The target was an HNH nuclease domain-containing protein, or possibly one domain of it, and the binder was a 69-residue minibinder.

Target sequence: MDAALTRLVWQRAKGCCEYCQTPQAADEIAFQIDHVMARKHGGPTTVDNLCLSCFHCNSSKGSDIATLAPRTRRLVPLFNPRRQEWPRHFRWEGAYQVGRTQIGDATIVLLKINDPFRVDLRETLIEEGVFPPV

Starting binder: DESLEAFMKGLALIEMVAKELVEEAKNNPNAPMTIEDAMKDYEKQRKLLIKYYETGDPKPLEELDDQLQ

Backbone model:
């Protein structure tokens, strides 16, 4: 992937994970540029199919495309940062990411966004006045 | 292959839920869903998951969720 595309993806995300909004500056592990739709599904390496994700979101997502919504137990796709708007599906309640939709709820559970260590980090960032990002 | 793994995982999830609903309907007179309704819901989701696997397009599955908005 060329440097211009890499720079665009990072600049578009403002250096934050596009799933949990954690800033790269707050994490010792380098964030990754991920394909929203996997290349084997015909997902191109283009600005419309790339996102920035933290290590934990990327690792937890793996190649998963859908999961069960917690309340209804229906299969829903994961949140797609290229086609969906983050505020429609999520909000912050203190250091906790809270879903507004079944897709949001399912994404939070699958990506383990509210694991205690991740919540602890966001609490620290809130105390420092640097989270959530704008 | 990762796409087949993702498909099989999704299929296993909806099968698990369908089996639970069927067992509830067999064993609980107050079950919220009949066996027939559980199987219809499973078949609908299975068809949408197959379509997602075949095309890579999540829209049919997303549109089902939109009915809750």
């Amino acid at each position: 992937m060329d440097a211009a595309l890499t720079r665009l993806v990072w600049q578009r995300a403002k250096g934050c994970c596009e799933y949990c909004q954690t800033p790269q500056a707050a994490d010792e592990i380098a964030f990754q540029i991920d394909h929203v739709m996997a290349r084997k599904h015909g997902g191109p390496t283009t600005v419309d199919n790339l996102c920035l994700s933290c290590f934990h979101c990327n690792s937890s997502k793996g190649s998963d495309i859908a999961t069960l919504a917690p309340r209804t137990r229906r299969l829903v796709p994961l949140f797609n940062p290229r086609r969906q708007e983050w505020p429609r599906h999520f909000r912050w309640e203190g250091a906790y990411q809270v879903g507004r939709t079944q897709i949001g709820d399912a994404t939070i559970v699958l990506l383990k966004i509210n694991d205690p260590f991740r919540v602890d980090l966001r609490e620290t960032l809130i105390e420092e006045g640097v989270f959530p990002p704008v | 292959d990762e796409s087949l793994e993702a498909f099989m995982k999704g299929l296993a999830l909806i099968e698990m839920v369908a089996k639970e609903l069927v067992e509830e309907a067999k064993n609980n007179p107050n079950a919220p869903m009949t066996i027939e309704d559980a199987m219809k819901d499973y078949e609908k989701q299975r068809k949408l998951l197959i379509k997602y696997y075949e095309t890579g397009d999540p829209k049919p599955l997303e549109e089902l969720d939109d009915q809750l908005q």

The site spanned the target's loops around Met37 and Ile65, strands carrying Leu68 and Arg73 to Pro77, and the loops and helices around Gln84, Arg88 and Gln102. All structures and binding effects described here were predicted by computation, and none was measured. Each mutant was built from and compared with the best design so far, called the reference.

## Mutant 1: S3Q + Y52M

Per the model, binding after S3Q + Y52M moved downward relative to the starting design. The edits lengthened a polar side chain in the binder's first helix and replaced an aromatic ring in its second with a flexible chain. Neither design could be placed reliably on the target, so contacts could not explain the decline. The start remained the reference.

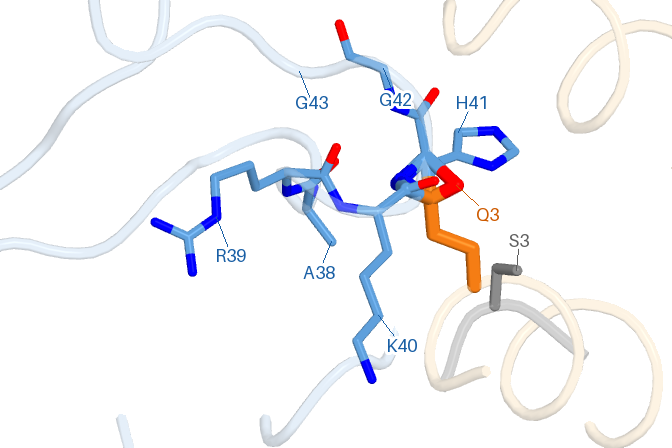
S3Q near target residues Ala38 to Gly43, with the old side chain in gray, the new one in orange and the target's residues in blue. Each close-up shows one of several predicted models, with close polar atoms joined by dashes; the discussion ignores those that don't recur across predictions.

## Mutant 2: L49F + Y52F

There was reason to expect that L49F + Y52F made binding much stronger. The binder, previously without a dependable placement, now settled into one. Its Phe49 lay against the target's Ile65 and Leu75, and its Phe52 against the target's Met37, Ile65 and Pro77. Covering this hydrophobic patch plausibly anchored the second helix, though neither edit could be credited alone. Both were carried forward.

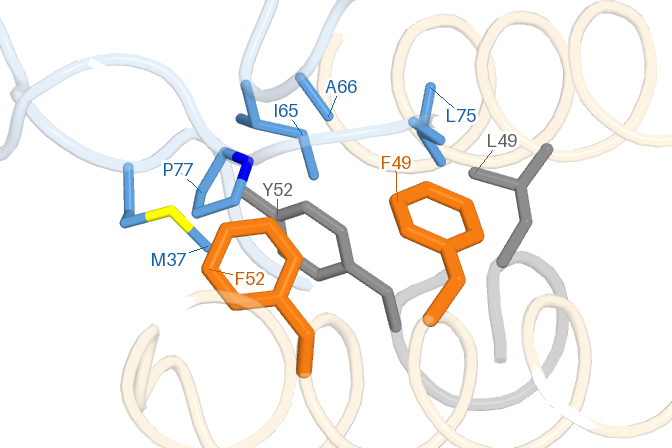
L49F + Y52F with target residues Met37, Ile65, Ala66, Leu75 and Pro77.

## Mutant 3: S3A + A6S

For S3A + A6S, predicted affinity showed a decline from the reference. The binder's Ser3 had hydrogen-bonded to the backbone of target Arg39 and Lys40, whereas alanine, lacking a hydroxyl, only rested there. At binder position 6, serine traded alanine's packing on target Ile65 for a hydrogen bond to the backbone of Ser63. That bond apparently did not repay the losses, and the pair was dropped.

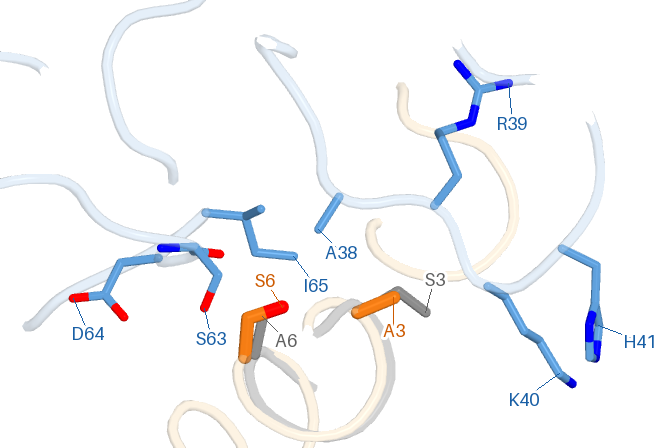
S3A + A6S with target residues Ala38 to His41 and Ser63 to Ile65.

## Mutant 4: G56Y + Q69H

The binder was altered by G56Y + Q69H. Its predicted grip was thereby greatly loosened, and the reference stood. Binder Gly56 had only grazed target Met37 and Arg83, and the terminal Gln69 had brushed target Arg100 to Gln102. The mutant had no reliable placement at all. Glycine permits turns that other residues resist, so tyrosine may have strained the binder's loop, but that edit was not tested alone.

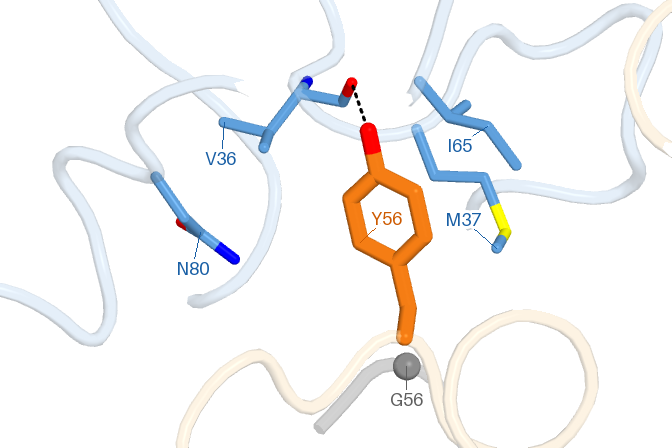
G56Y with target residues Val36, Met37, Ile65 and Asn80.

## Mutant 5: D57W + L68W

With D57W + L68W applied, binding was predicted to go down. In the binder's loop, Asp57 had hardly reached target Arg83, while Trp57 met target Pro77, Asn80, Arg83 and Gln84 and bonded through its backbone to Arg83. In the third helix, position 68 shifted from target Arg74 to Leu75, Val76 and Pro77.

Elsewhere, binder Ala6 and Pro58 lost packing, and binder Glu62 lost its hydrogen bond to target Gln84. The bulky rings may have made their contacts at the expense of existing ones. Neither was kept.

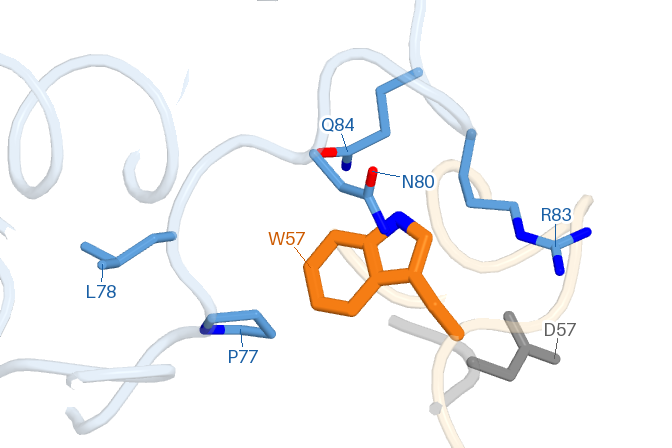
D57W with target residues Pro77, Leu78, Asn80, Arg83 and Gln84.

## Mutant 6: L61Y + L68E

Per the model, binding after L61Y + L68E moved sharply upward. In the binder's third helix, Leu61 had touched target Pro77, and the broader tyrosine covered Val76 as well. At binder position 68, leucine's packing on target Arg74 gave way to a hydrogen bond from glutamate to target Gln102.

Binder Lys9, Phe49 and Gly56 also gained contacts with target Asp64, Ala66 and Arg83, respectively, while binder Pro58 and Glu62 lost some packing. This suggested a better overall seating, and the mutant became the reference.

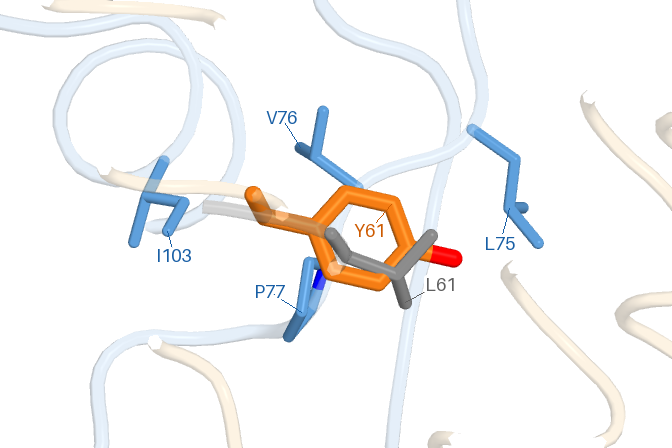
L61Y with target residues Leu75, Val76, Pro77 and Ile103.

## Mutant 7: F49M + D65S

There was reason to expect that F49M + D65S weakened binding. Binder Met49 kept the ring's partners, target Ile65, Ala66 and Leu75. Binder Asp65 had packed against target Thr101 and Gln102 and hydrogen-bonded to the latter, which the shorter serine scarcely reached. Methionine's flexibility, the lost bonds or both could have been responsible. The reference was unchanged.

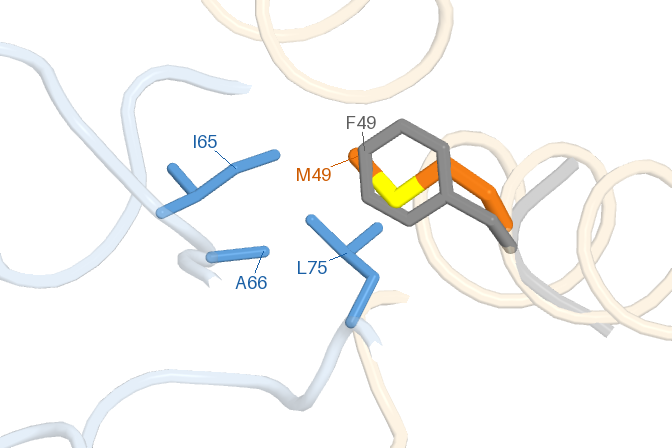
F49M with target residues Ile65, Ala66 and Leu75.

## Mutant 8: D65K + E68T

For D65K + E68T, computed affinity showed no real departure from the reference, which was retained. The binder's Asp65 and Glu68 had hydrogen-bonded to target Gln102, and neither replacement held a lasting contact. The salt bridge from binder Asp66 to target Arg88 also disappeared. These polar links apparently added little, perhaps because water could satisfy the same groups.

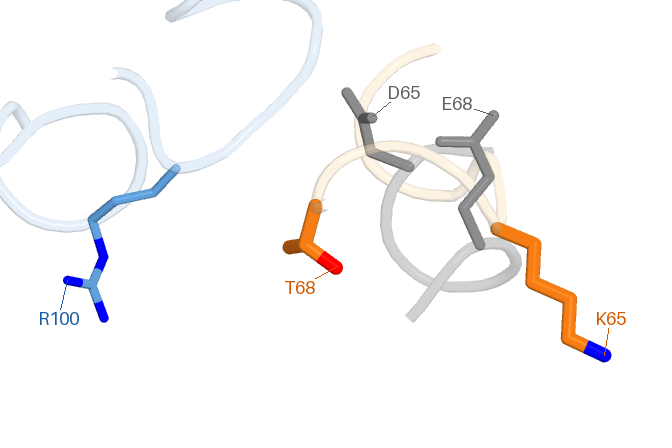
D65K + E68T near target Arg100, with the old binder laid onto the new pose.

## Mutant 9: F52I + Y53E

The binder was altered by F52I + Y53E, and its modelled hold became far looser. Its Phe52 had covered target Met37, Ile65 and Pro77, and its Tyr53 had leaned on target Arg39 and Lys40. Without these rings, the binder could no longer be placed with confidence. Glutamate might seem a natural partner for basic residues, but any attraction apparently failed to replace aromatic packing. The pair was discarded.

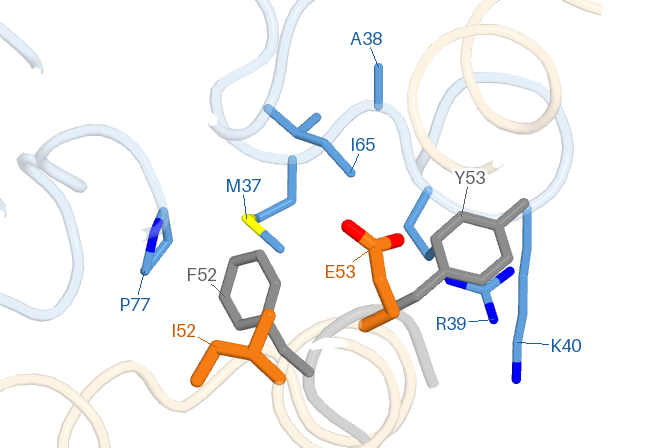
F52I + Y53E with target residues Met37 to Lys40, Ile65 and Pro77.

## Mutant 10: D65Y + E68L

With D65Y + E68L applied, binding was expected to stay about flat. Hydrogen bonds to target Gln102 were exchanged for packing, with binder Tyr65 against target Arg74, Val76 and Gln102, and binder Leu68 against target Arg88. This end of the third helix seemed to accept quite different chemistries, and the reference stayed.

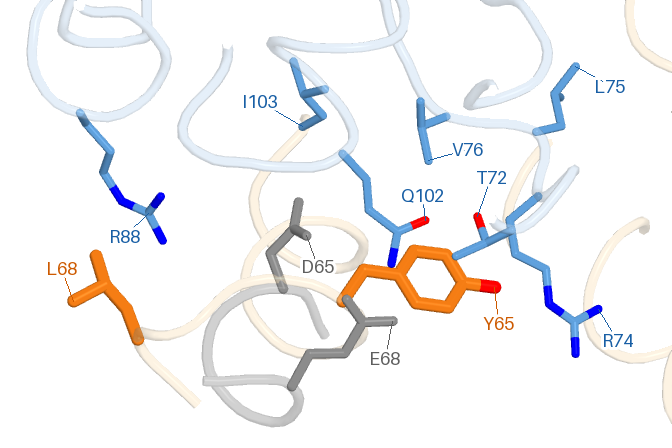
D65Y + E68L with target residues including Arg74, Val76, Arg88 and Gln102.

## Mutant 11: E2N + I14F

Per the model, binding after E2N + I14F moved steeply downward. In the binder's first helix, Asn2 lost the contact glutamate had made with target Ser63. Binder Phe14 reached target Arg74 in addition to isoleucine's partner Leu75, but the binder's neighboring Leu13 came off that leucine. The ring may have crowded a snug spot, although these modest changes did not fully explain so large a fall. Neither edit was kept.

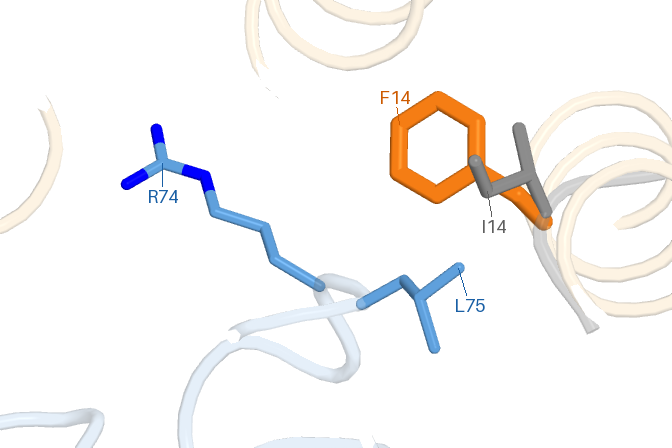
I14F with target residues Arg74 and Leu75.

## Mutant 12: E2D + Q45K

There was reason to expect that E2D + Q45K left binding neither stronger nor weaker. The shorter acid at binder position 2 still met target Ser63. In the second helix, Gln45 had hydrogen-bonded to the backbone of target Leu75, whereas lysine only skimmed Arg74. Binder Asp41 also lost its salt bridge to that arginine. Neither link appeared essential, and the reference held.

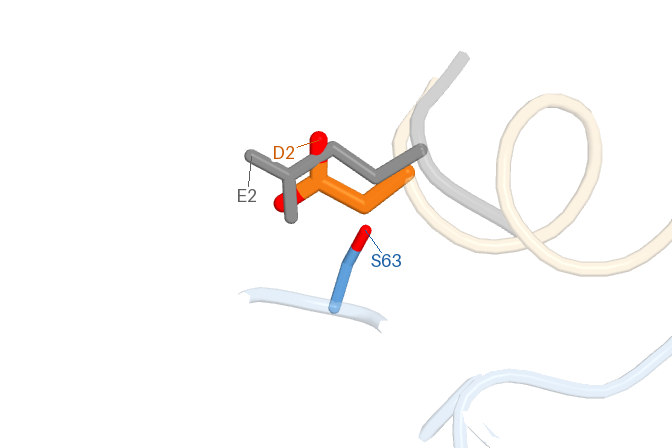
E2D with target residue Ser63.

## Mutant 13: Y53F + E68Q

For Y53F + E68Q, predicted affinity was about level with the reference. Binder Phe53 kept tyrosine's packing on target Arg39 and Lys40, adding Ile65 and a backbone-to-backbone hydrogen bond with Lys40. Binder Gln68 lost glutamate's bond to target Gln102 and only brushed it. The hydroxyl at position 53 therefore looked dispensable, but the edits were not adopted.

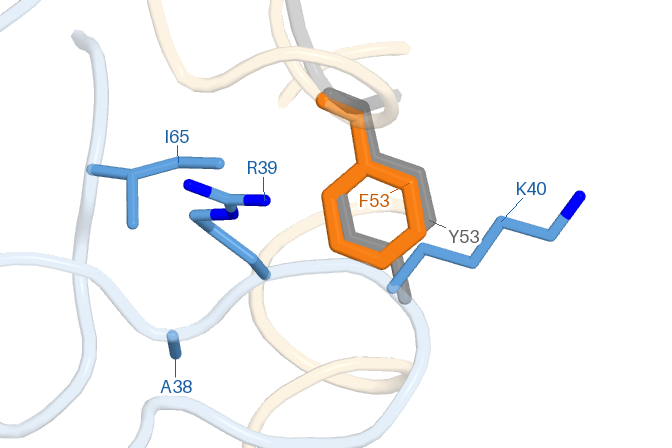
Y53F with target residues Ala38, Arg39, Lys40 and Ile65.

## Mutant 14: P58H + E62Y

The binder was altered by P58H + E62Y. Its computed grip stayed much as it was. At the start of the third helix, Pro58 had rested on target Arg83 and Gln84. Histidine instead met target Pro77, Asn80 and Gln84, hydrogen-bonding to Gln84 and the backbone of Leu78.

Binder Tyr62 kept glutamate's bond to target Gln84 and lay against His89 and Ile103, but the salt bridges from binder Glu62 and Asp66 to target Arg88 were gone. Gains and losses may have cancelled, and the reference remained.

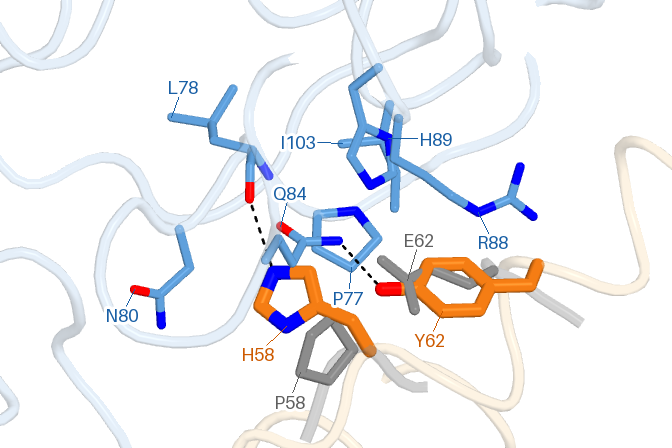
P58H + E62Y with target residues including Pro77, Gln84, Arg88, His89 and Ile103.

## Mutant 15: F52Y + D66Q

With F52Y + D66Q applied, binding was predicted to stay roughly flat, so the reference was kept. Binder Tyr52 covered target Met37, Ile65 and Pro77 just as phenylalanine had, suggesting that the original tyrosine was acceptable in this background. Binder Gln66 gave up aspartate's salt bridge to target Arg88, and binder Glu62 lost its own, at no evident net cost.

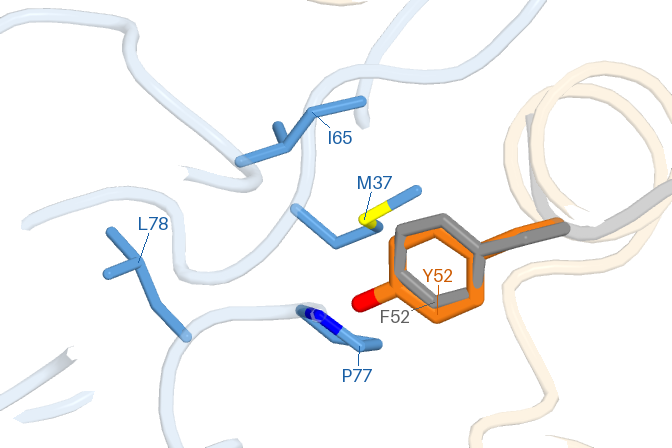
F52Y with target residues Met37, Ile65, Pro77 and Leu78.

## Mutant 16: G10A + F49L

Per the model, binding after G10A + F49L moved neither up nor down appreciably. Binder Leu49 retained target Leu75 but lost the ring's reach to Ile65 and Ala66. In the first helix, Ala10 packed against target Leu75, which glycine had hardly touched. The added methyl may have offset the smaller side chain at 49. The reference stood.

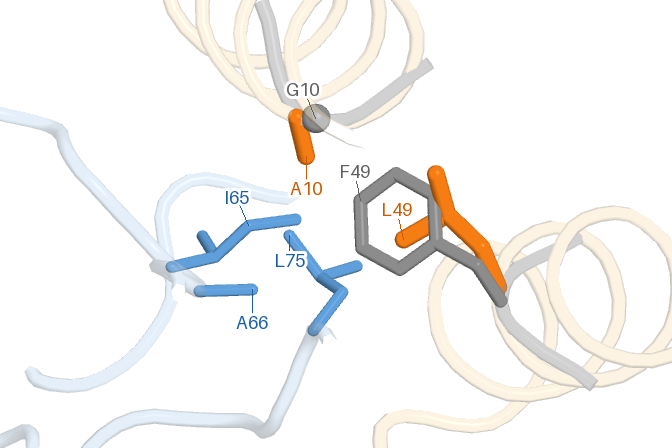
G10A + F49L with target residues Ile65, Ala66 and Leu75.

## Mutant 17: E62W + E68L

There was reason to expect that E62W + E68L made binding weaker. Binder Glu62 had hydrogen-bonded to target Gln84 and His89 and formed a salt bridge with Arg88, whereas tryptophan only lay against Arg83 and Gln84. Binder Leu68 could not keep glutamate's bond to target Gln102.

Binder Asp57 gained a salt bridge to target Arg83, but binder Ser3, Lys9 and Pro58 lost packing. Since E68L had been tolerated in mutant 10, tryptophan was the likelier cause. The pair was dropped.

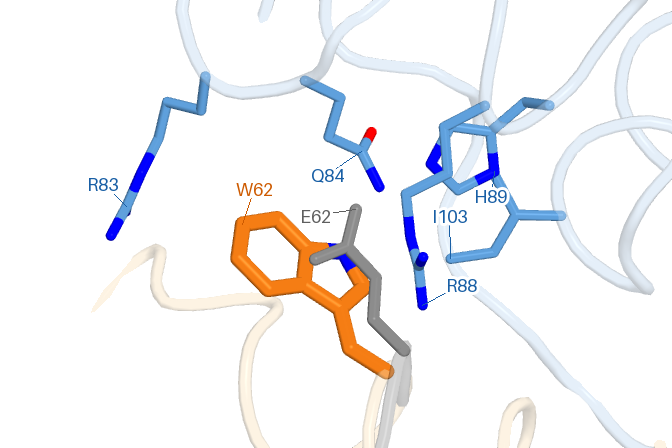
E62W with target residues Arg83, Gln84, Arg88, His89 and Ile103.

## What the target wanted

The best design was mutant 6, carrying L49F + Y52F + L61Y + L68E. It had a confidently modelled interface and was predicted to bind far better than the start.

Final binder: DESLEAFMKGLALIEMVAKELVEEAKNNPNAPMTIEDAMKDYEKQRKLFIKFYETGDPKPYEELDDQEQ

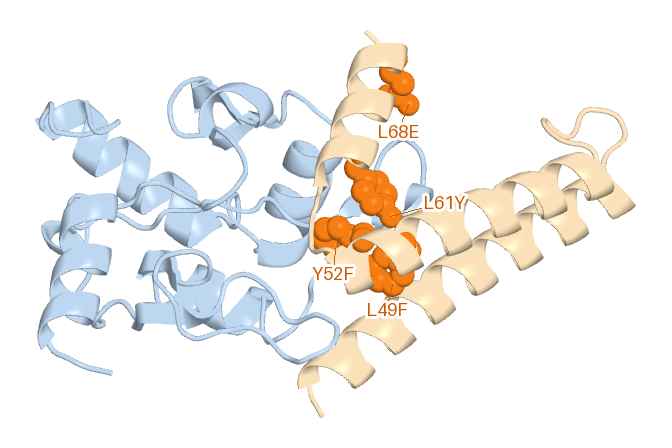
The whole final complex, with the target in pale blue, the binder in pale orange and side chains that differ from the start as orange spheres.

The predictions favored hydrophobic cover over the target's Met37, Ile65 and Leu75 to Pro77, supplied by binder Phe49, Phe52 and Tyr61, with Ala6, Leu13 and Ile14 alongside. Another ring, at binder position 53, lay against target Arg39 and Lys40. Either phenylalanine or tyrosine served at 52 and 53, and leucine served at 49 when accompanied by Ala10.

Around that core, the predictions favored keeping binder Ser3 for its backbone hydrogen bond, Gly56 in the loop, and a side chain at 62, glutamate or tyrosine, able to hydrogen-bond to target Gln84. Polar contacts from binder positions 45, 65, 66 and 68 were more negotiable.

Because edits came in pairs, individual blame remained an inference. Still, the predictions argued against removing the rings at binder positions 52 and 53 together, against pairing Met49 with Ser65, and against phenylalanine at 14, tyrosine at 56 or tryptophan at 57, 62 or 68, where added bulk came with lost contacts elsewhere or no dependable placement.